# An antibody Fv against a Hibiscus trionum transcription repressor

Our target was a transcription repressor from Hibiscus trionum, possibly just one domain of it. The site was largely helical, with charged side chains lying among aromatic and aliphatic ones.

The target sequence: MMVAPRTAEEKGAESVAVVKKSEDPYEDFKRSMLEMIMEKHMFEARDLEQLLQSFLSLNSKQHHRTIVDAFTEIWEALFCD

The starting Fv: VH: DVQLQESGPSLVKPSQTLSLTCSVTGDTRSIGLWSWIRKFPGNRLEYMGYVLNNGESDYNPSLKSRISITRDTSKNQYYLDLNSVTTEDTATYYCANGSGDYWGQGTLVTVSA VL: DIVLTQSPATLSVTPGNSVSLSCRASQSVYSRLHWYQQKSHESPRLLIKAASTLLSGIPSRFSGSGSGTDFTLSINSVETEDFGMYFCQQTIGDPVTFGGGTKLEIK

A model of the two together, with the target as the first chain:
């Protein structure tokens, strides 16, 4: 089971977690991160670092490598090239 | 473009600490994650661990008691310390970015009495 | 640890022919399987990420397929610059692991 912070569209500012069933945990984390980024207009490095901390704090260690990999792909897409 | 370069000693004695530096140049806006990987004689690759720019790190469980990966973001330098080395730690050591599309050239470290 | 078994260990091919390299995982890695090329005295070069996504600048004769536990790297019409080692890597398990490699050599 993976857990993602909630977007404002899903629930106001009350909850920061949604439990999702996943067939590809990497793609599910990546999608959830992208949704948060677009919903909250998180385009600065500090915003993205806070996003990563939210995902890491909400998920057990077994998911941390996958979370970091998805985050890294998004980070490089936004700040490289 | 980003360029990575490993530096450090090529010879280390058993029981000492192996210390390497990864220097990153070029477009430094890339990146939240820096990795160390080593290649043993016989072409076996081992992922050693990573450090994030915020200082958080995680390590291959097989190395967890002996390894430290740290960074100095003001210098764009990332460090590997491997304690209590043995001849089994002889390998070519690489640093790489998180996605693996940029690697340093690698540095051969020999552990020998 | 997730074990990646690459086969064959060595593959001899005449340039112009096509080849397929196999990587099999001891448990599902979904699509988090990546392919690297490493030539003598060079660093690994990422060719394919996420099973099938070809990196920019990599020739279109390279392609990847598979998901779960069974993955294939295909090289259509091998060229002389393609000879070297090929490694698969999974990034879903802890730790990250690599396969033992396939050496592609001239026949």
């Amino acid at each position: 089971m993976m857990v993602a912070p909630r977007t404002a569209e899903e629930k106001g500012a009350e909850s920061v977690a949604v439990v999702k069933k996943s067939e590809d945990p990497y793609e599910d984390f990546k999608r959830s991160m992208l949704e948060m980024i677009m919903e909250k207009h998180m385009f600065e490095a500090r915003d993205l670092e806070q996003l990563l901390q939210s995902f890491l704090s909400l998920n057990s260690k077994q998911h941390h490598r996958t979370i970091v990999d998805a985050f890294t792909e998004i980070w490089e897409a936004l700040f490289c090239d | 473009d980003v360029q990575l370069q490993e530096s450090g000693p090529s010879l280390v004695k058993p029981s000492q600490t192996l210390s390497l530096t990864c220097s990153v140049t070029g477009d430094t806006r890339s990146i939240g994650l820096w990795s160390w990987i080593r290649k043993f004689p016989g072409n076996r690759l081992e992922y050693m661990g990573y450090v994030l720019n915020n200082g958080e790190s995680d390590y291959n469980p097989s190395l967890k008691s002996r390894i430290s990966i740290t960074r100095d973001t003001s210098k764009n330098q990332y460090y590997l310390d491997l304690n209590s080395v043995t001849t089994e730690d002889t390998a070519t050591y690489y640093c790489a970015n998180g996605s693996g599309d940029y690697w340093g050239q690698g540095t051969l470290v020999t552990v020998s009495a | 640890d997730i074990v990646l078994t690459q086969s064959p260990a060595t593959l001899s091919v005449t340039p112009g022919n096509s080849v397929s390299l196999s990587c099999r995982a001891s448990q599902s890695v979904y699509s988090r399987l990546h392919w690297y090329q490493q030539k003598s005295h060079e660093s690994p070069r990422l060719l394919i990420k996420a099973a099938s996504t070809l990196l920019s600048g990599i020739p279109s004769r390279f392609s990847g397929s598979g998901s779960g536990t069974d993955f294939t790297l295909s090289i259509n019409s091998v060229e002389t610059e393609d000879f070297g080692m090929y490694f698969c890597q999974q990034t879903i398990g802890d730790p990250v692991t690599f396969g033992g490699g396939t050496k592609l050599e001239i026949k």

Every structure and binding effect here was computed, and none was measured. Binder residues carry HC or LC, for heavy or light chain, and are numbered sequentially along each chain. Residues without a prefix belong to the target.

At the outset, HC Y47, HC Y50 and LC V96 surrounded R65, while HC L33 and HC Y50 touched V68. LC Y30 and LC R32 covered the stretch from E23 to Y26. Each trial modified the best design so far, the incumbent, and was compared with it.

## 1. LC R32F

With LC R32F in CDR-L1, predicted affinity decreased sharply relative to the incumbent. The arginine had rested against Y26, near the acidic D24 and E27, where a positive charge plausibly suited the surface. The variant could not be placed reliably, so no new contacts were available to explain the loss.

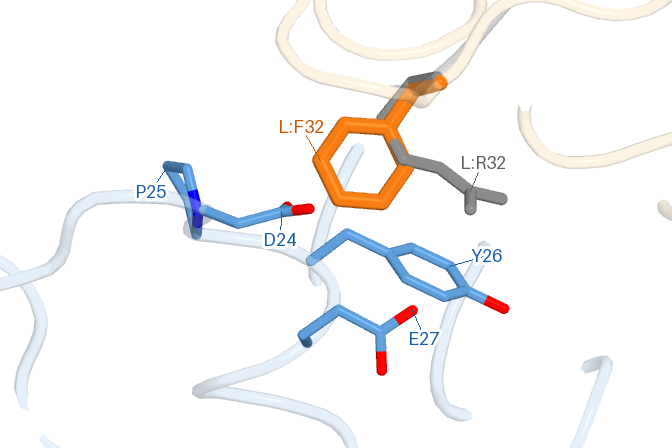
LC R32F, laid onto the earlier pose near D24, P25, Y26 and E27, with the old side chain gray, the new one orange and target residues blue. The close-ups each come from a single predicted structure, whose polar contacts are dashed; some don't hold up in repeat predictions, and the text doesn't count them.

## 2. HC I31F, L33K and S99G

The binder was changed by HC I31F, L33K and S99G, with no net effect on predicted binding. In CDR-H1, HC F31 reached L52, F71, T72 and W75, where isoleucine had only grazed W75 and E76. HC K33 kept the V68 contact and added a salt bridge to D69. However, HC G99 gave up the hydrogen bond to E76, and HC Y47 lost its bond to R65. Gains and losses may have cancelled, and we kept the incumbent.

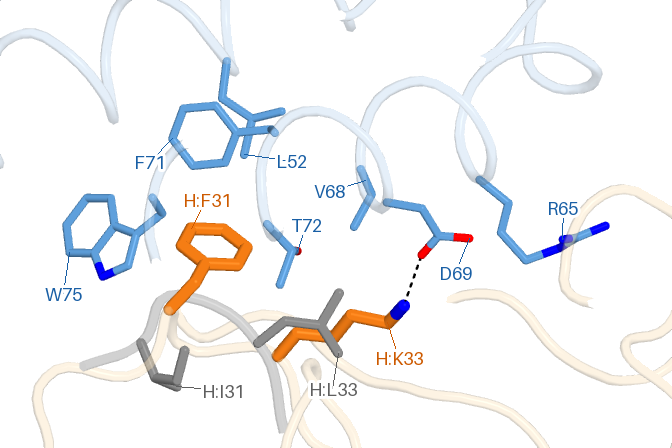
HC I31F and L33K, with L52, V68, D69, F71, T72 and W75.

## 3. HC S99F

For the HC S99F variant, the predicted strength of binding shrank. This CDR-H3 serine had hydrogen-bonded to E76, whereas phenylalanine lay against D69 in a shifted pose. New salt bridges formed elsewhere, but HC Y47 released R65. Since glycine had been tolerated here in combination, a bulky ring beside a carboxylate seemed a likelier culprit than the missing hydroxyl alone.

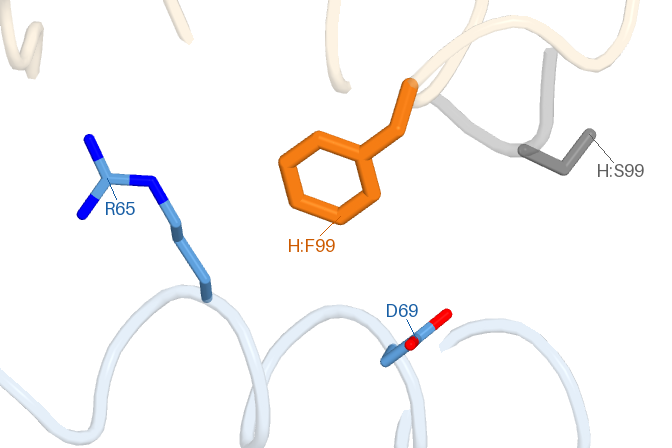
HC S99F near R65 and D69, with the old binder laid onto the new pose.

## 4. HC S99N, HC D101Y and LC I92W

Together, HC S99N, HC D101Y and LC I92W yielded a binder predicted to be equivalent to the incumbent. HC N99 lost the E76 bond, while HC Y101 removed a negative charge from beside that glutamate. In CDR-L3, LC W92 met P25, where isoleucine had met T66. The pose moved, bringing new salt bridges to E73 and R65 but pulling LC Y30 off D24 and P25. It looked like an even trade, and nothing was kept.

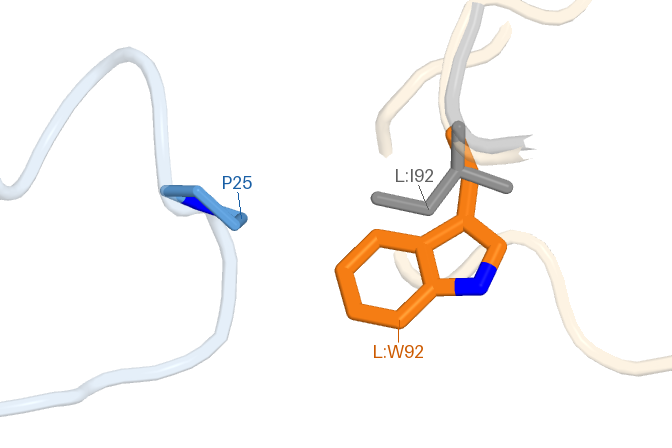
LC I92W beside P25, with the old binder laid onto the new pose.

## 5. HC L33G, LC Y30W and LC K49R

For HC L33G with LC Y30W and K49R, predicted affinity was lower than the incumbent's. LC W30 preserved the tyrosine's contacts and added a hydrogen bond to the E23 backbone, while the framework residue LC R49 only brushed E73. Glycine at HC 33 abandoned V68. That lost hydrophobic contact was the natural suspect, although the replacements were not tested separately.

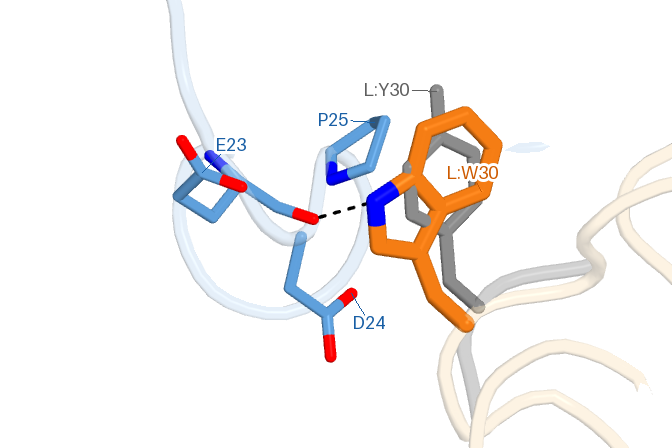
LC Y30W alongside E23, D24 and P25.

## 6. HC D101I

With HC D101I, predicted affinity matched the incumbent's. The CDR-H3 aspartate had sat close to the like charge of E76, and isoleucine made no lasting contact. R65 exchanged its bond to HC Y47 for backbone bonds to LC T91 and LC G93. Relieving the apparent repulsion brought no net gain, so the aspartate stayed.

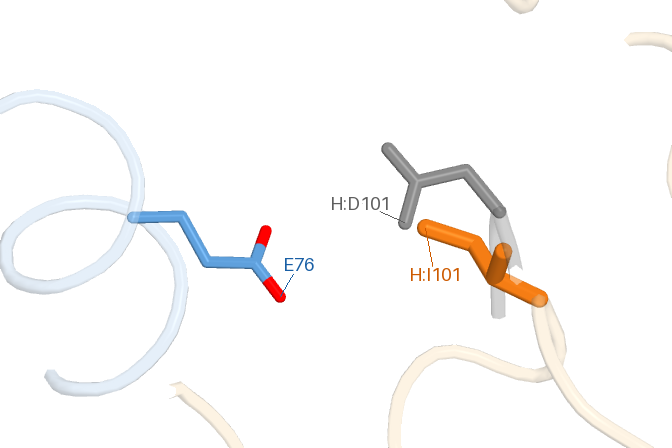
HC D101I near E76.

## 7. LC S31E

Changing the binder by LC S31E left predicted binding about where it was. Both serine and glutamate only skimmed D24. We might have expected a penalty for bringing two acids together, but this CDR-L1 position was probably too peripheral to matter. The incumbent stood.

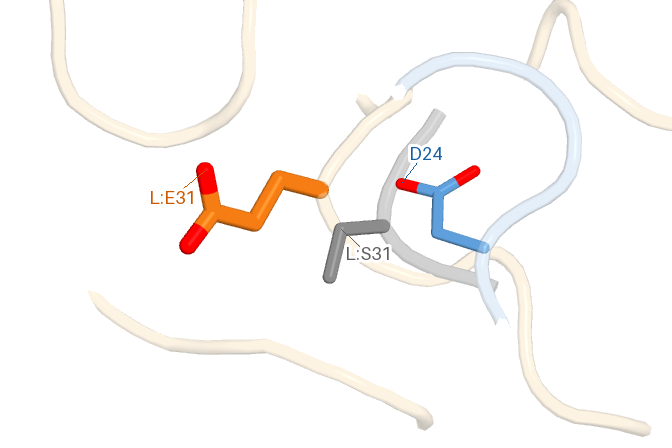
LC S31E near D24.

## 8. HC S30D, I31L and Y50L

For the variant carrying HC S30D, I31L and Y50L, the predicted strength of binding fell steeply. HC D30 lost the serine's contact with C80, while HC L31 reached E49 and W75. In CDR-H2, HC L50 still touched R65 but no longer V68, and the bond from HC Y47 to R65 disappeared. Either removing a central aromatic ring or adding an acid near the target's acidic end could have contributed.

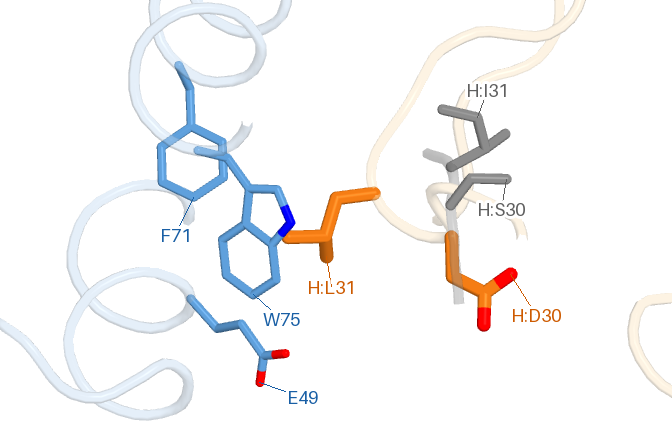
HC I31L and S30D with E49, F71 and W75, the old binder laid onto the new pose.

## 9. HC D101R, LC R32F and LC V96D

Applying HC D101R, LC R32F and LC V96D yielded a binder computed to be on a par with the incumbent. HC R101 lay against E76 and formed a salt bridge with D81. LC D96 turned a nonpolar contact with R65 into a salt bridge, and LC F32 met Y26 as arginine had. The pose shifted, and LC Y30 slipped off E23 and D24. Because LC R32F had been so costly alone, the new charge pairs may have compensated for it. None was carried forward.

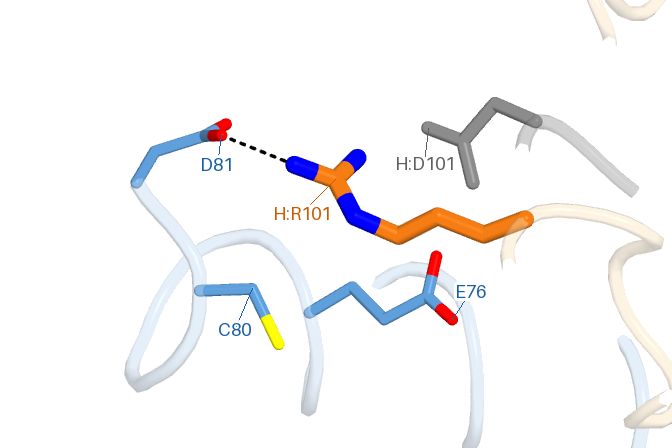
HC D101R with E76, C80 and D81.

## 10. HC Y50R, LC Y30L and LC T91I

With HC Y50R, LC Y30L and LC T91I, predicted affinity was far lower than the incumbent's. No dependable pose emerged, so only the old contacts could guide us. One tyrosine had covered R65 and V68, the other E23 to P25, and LC T91 had sat at the fringe of R65 and D69. Removing both rings while putting a positive charge near R65 could have been too disruptive.

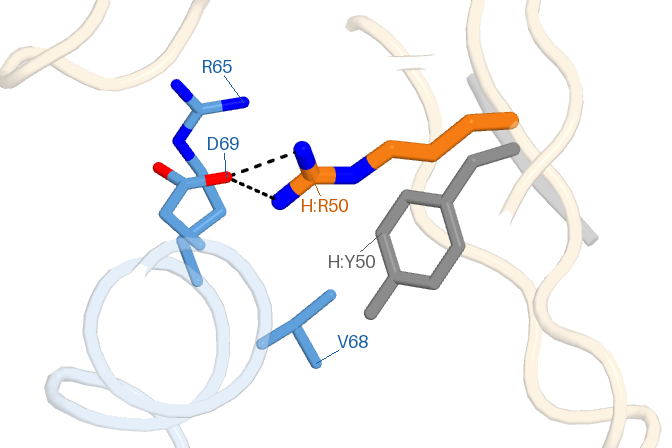
HC Y50R in the vicinity of R65, V68 and D69.

## 11. LC R32V

The LC R32V variant showed decreased predicted affinity. Valine still touched Y26, so the contacts alone did not account for the drop. It lacked arginine's reach and charge, which presumably mattered between D24 and E27.

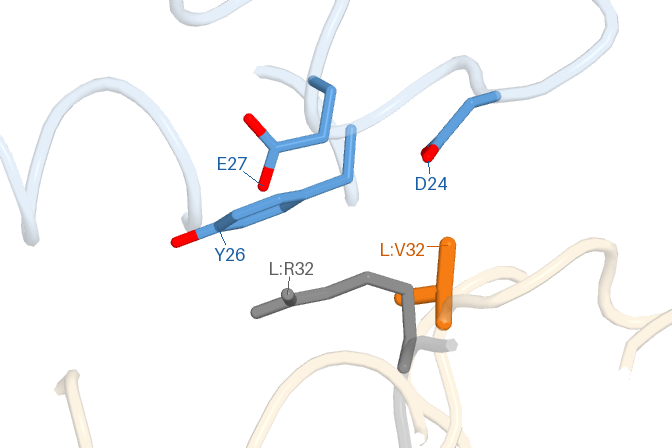
LC R32V with D24, Y26 and E27.

## 12. LC R32L

The binder was changed by LC R32L, and predicted binding was impaired. Leucine also kept the Y26 contact. The pose shifted, with LC S31 bonding to D24 and LC K49 pairing with E73, but these did not make up the difference. Phenylalanine, valine and leucine had each lost ground alone, suggesting that hydrophobic contact could not substitute for arginine's charged tip.

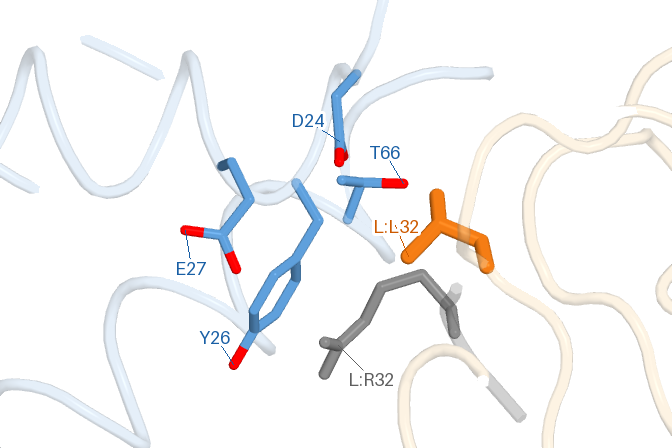
LC R32L with D24, Y26, E27 and T66.

## 13. HC E56D

For the HC E56D variant, the predicted strength of binding grew. Shortening this CDR-H2 acid actually removed its hydrogen bond to Q53, so the local contact did not explain the gain. Elsewhere, HC D27 bonded to the D81 backbone, HC R29 met F79 and HC L33 reached T72, although LC Y30 left D24. The benefit may have come from CDR-H1 settling more closely against the target. This variant became the incumbent.

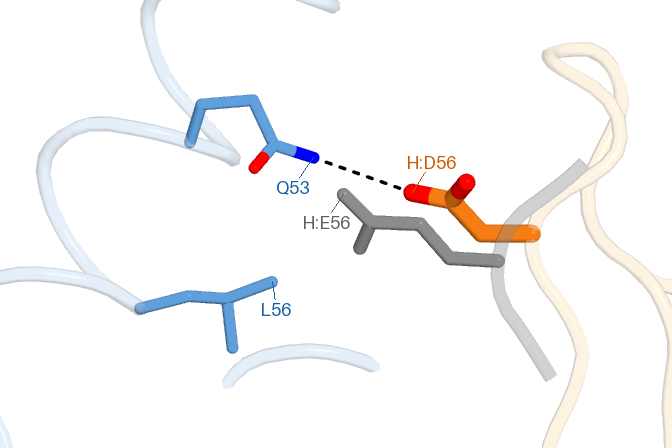
HC E56D near Q53 and L56.

## 14. HC S30K, G32L and L33D

Adding HC S30K, G32L and L33D to the new incumbent yielded a binder predicted to be tighter still. HC K30 kept C80 and extended to E76. HC L32 nestled against F71, T72 and W75, a largely hydrophobic patch that glycine had hardly reached. HC D33 exchanged leucine's T72 contact for one with V68 and a salt bridge to R65.

The pose shifted, with HC L52 taking over from HC Y50 on V68, and HC D27 releasing D81. Each replacement made chemical sense, but none could be credited separately. All three were carried forward.

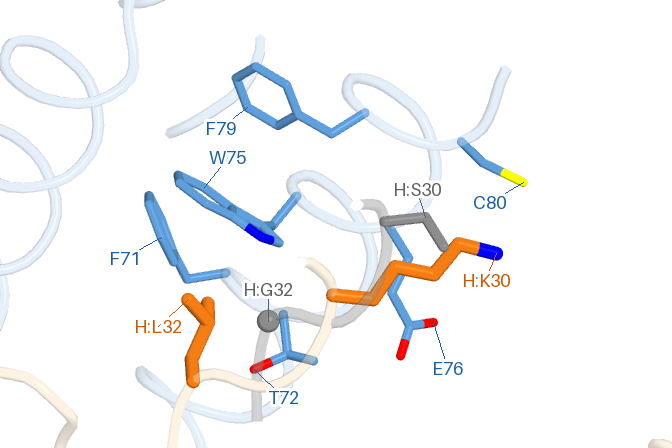
HC S30K and G32L with F71, T72, W75, E76, F79 and C80.

## 15. LC Y30R

With LC Y30R, predicted affinity was lower than the incumbent's. Arginine bonded to the E23 backbone and formed a salt bridge with D24, but it surrendered the tyrosine's contact with P25. LC I92 also came away from P25 and T66. Aromatic rings often stack well on proline, and here that packing appeared to be worth more than an exposed charge pair.

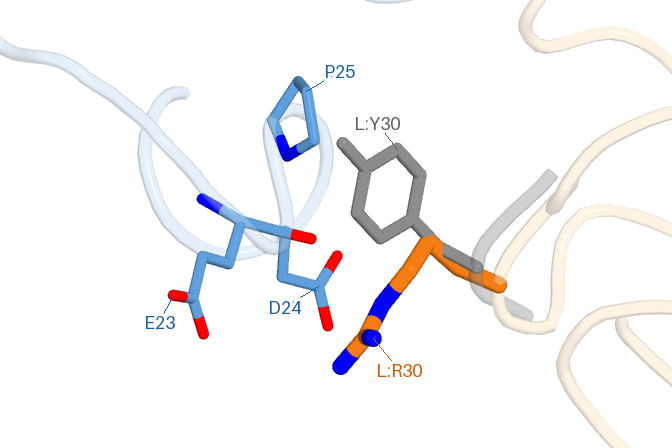
LC Y30R alongside E23, D24 and P25.

## 16. HC R29K

The replacement HC R29K had no net effect on predicted binding. Both residues hydrogen-bonded to W75 through their own backbone, and both were positively charged, which probably made the exchange immaterial. We retained arginine.

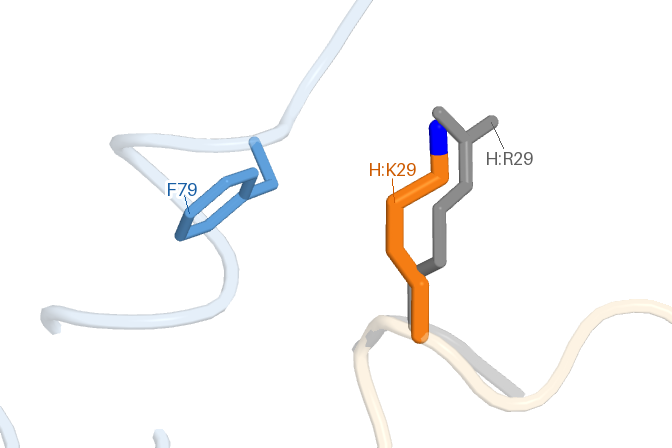
HC R29K near F79.

## 17. HC D33S, D58Y and G98Y

For the variant with HC D33S, D58Y and G98Y, the predicted strength of binding shrank. HC Y98 replaced a marginal glycine contact with hydrogen bonds to R65 and D69, and lay along V68 and T72. HC Y58 bonded to H64 but sacrificed the salt bridge to K61, while HC S33 lost both R65 and V68. HC L32 also left T72, and HC Y47 released R65. The new rings apparently could not repay the lost charge pairs and displaced neighbours.

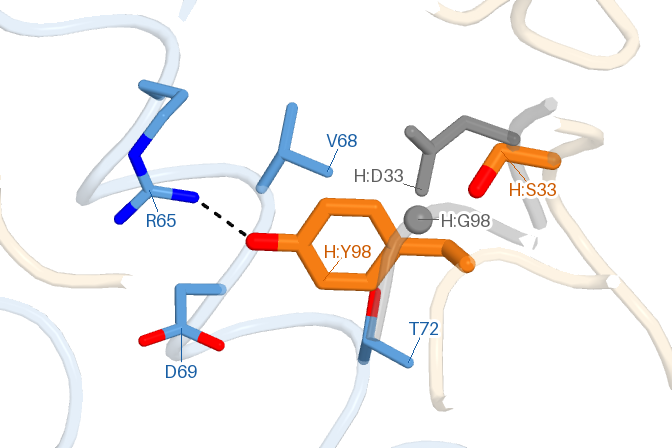
HC G98Y and D33S with R65, V68, D69 and T72.

## What the predictions favored

The best design was the incumbent from trial 14, carrying HC S30K, G32L, L33D and E56D. Its interface was modelled with confidence, and its predicted binding was far better than at the start.

Its sequence: VH: DVQLQESGPSLVKPSQTLSLTCSVTGDTRKILDWSWIRKFPGNRLEYMGYVLNNGDSDYNPSLKSRISITRDTSKNQYYLDLNSVTTEDTATYYCANGSGDYWGQGTLVTVSA VL: DIVLTQSPATLSVTPGNSVSLSCRASQSVYSRLHWYQQKSHESPRLLIKAASTLLSGIPSRFSGSGSGTDFTLSINSVETEDFGMYFCQQTIGDPVTFGGGTKLEIK

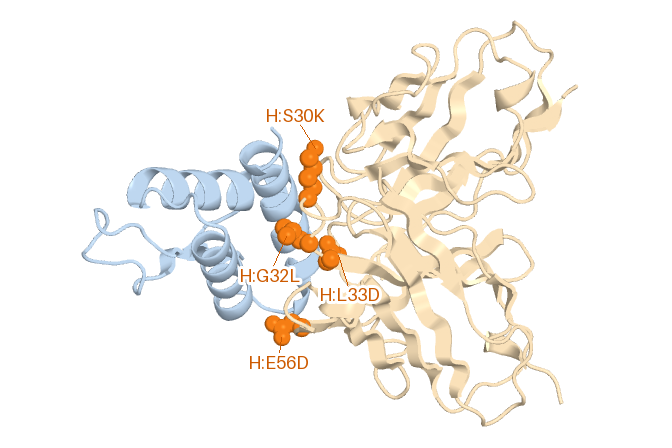
The whole final complex, with the target pale blue, the binder pale orange and side chains that differ from the start as orange spheres.

At the centre, the predictions favored surrounding R65 with an acid at HC 33 and tyrosines at HC 47 and HC 50, with HC L52 covering V68 and HC D58 pairing with K61. Along the same helix, they favored a hydrophobic side chain at HC 32 for F71, T72 and W75, and lysine at HC 30 toward E76. The evidence for these came from contacts and combined replacements, whereas the preference for the shorter acid at HC 56 was isolated. On the light chain, they favored an aromatic ring at LC 30 over P25 and arginine at LC 32 beside Y26.

They argued against a lone hydrophobic replacement at LC 32, arginine at LC 30 and phenylalanine at HC 99. Less directly, they discouraged glycine or serine at HC 33 and giving up HC Y50. Extra contacts seldom improved predicted binding when established ones were lost to make them.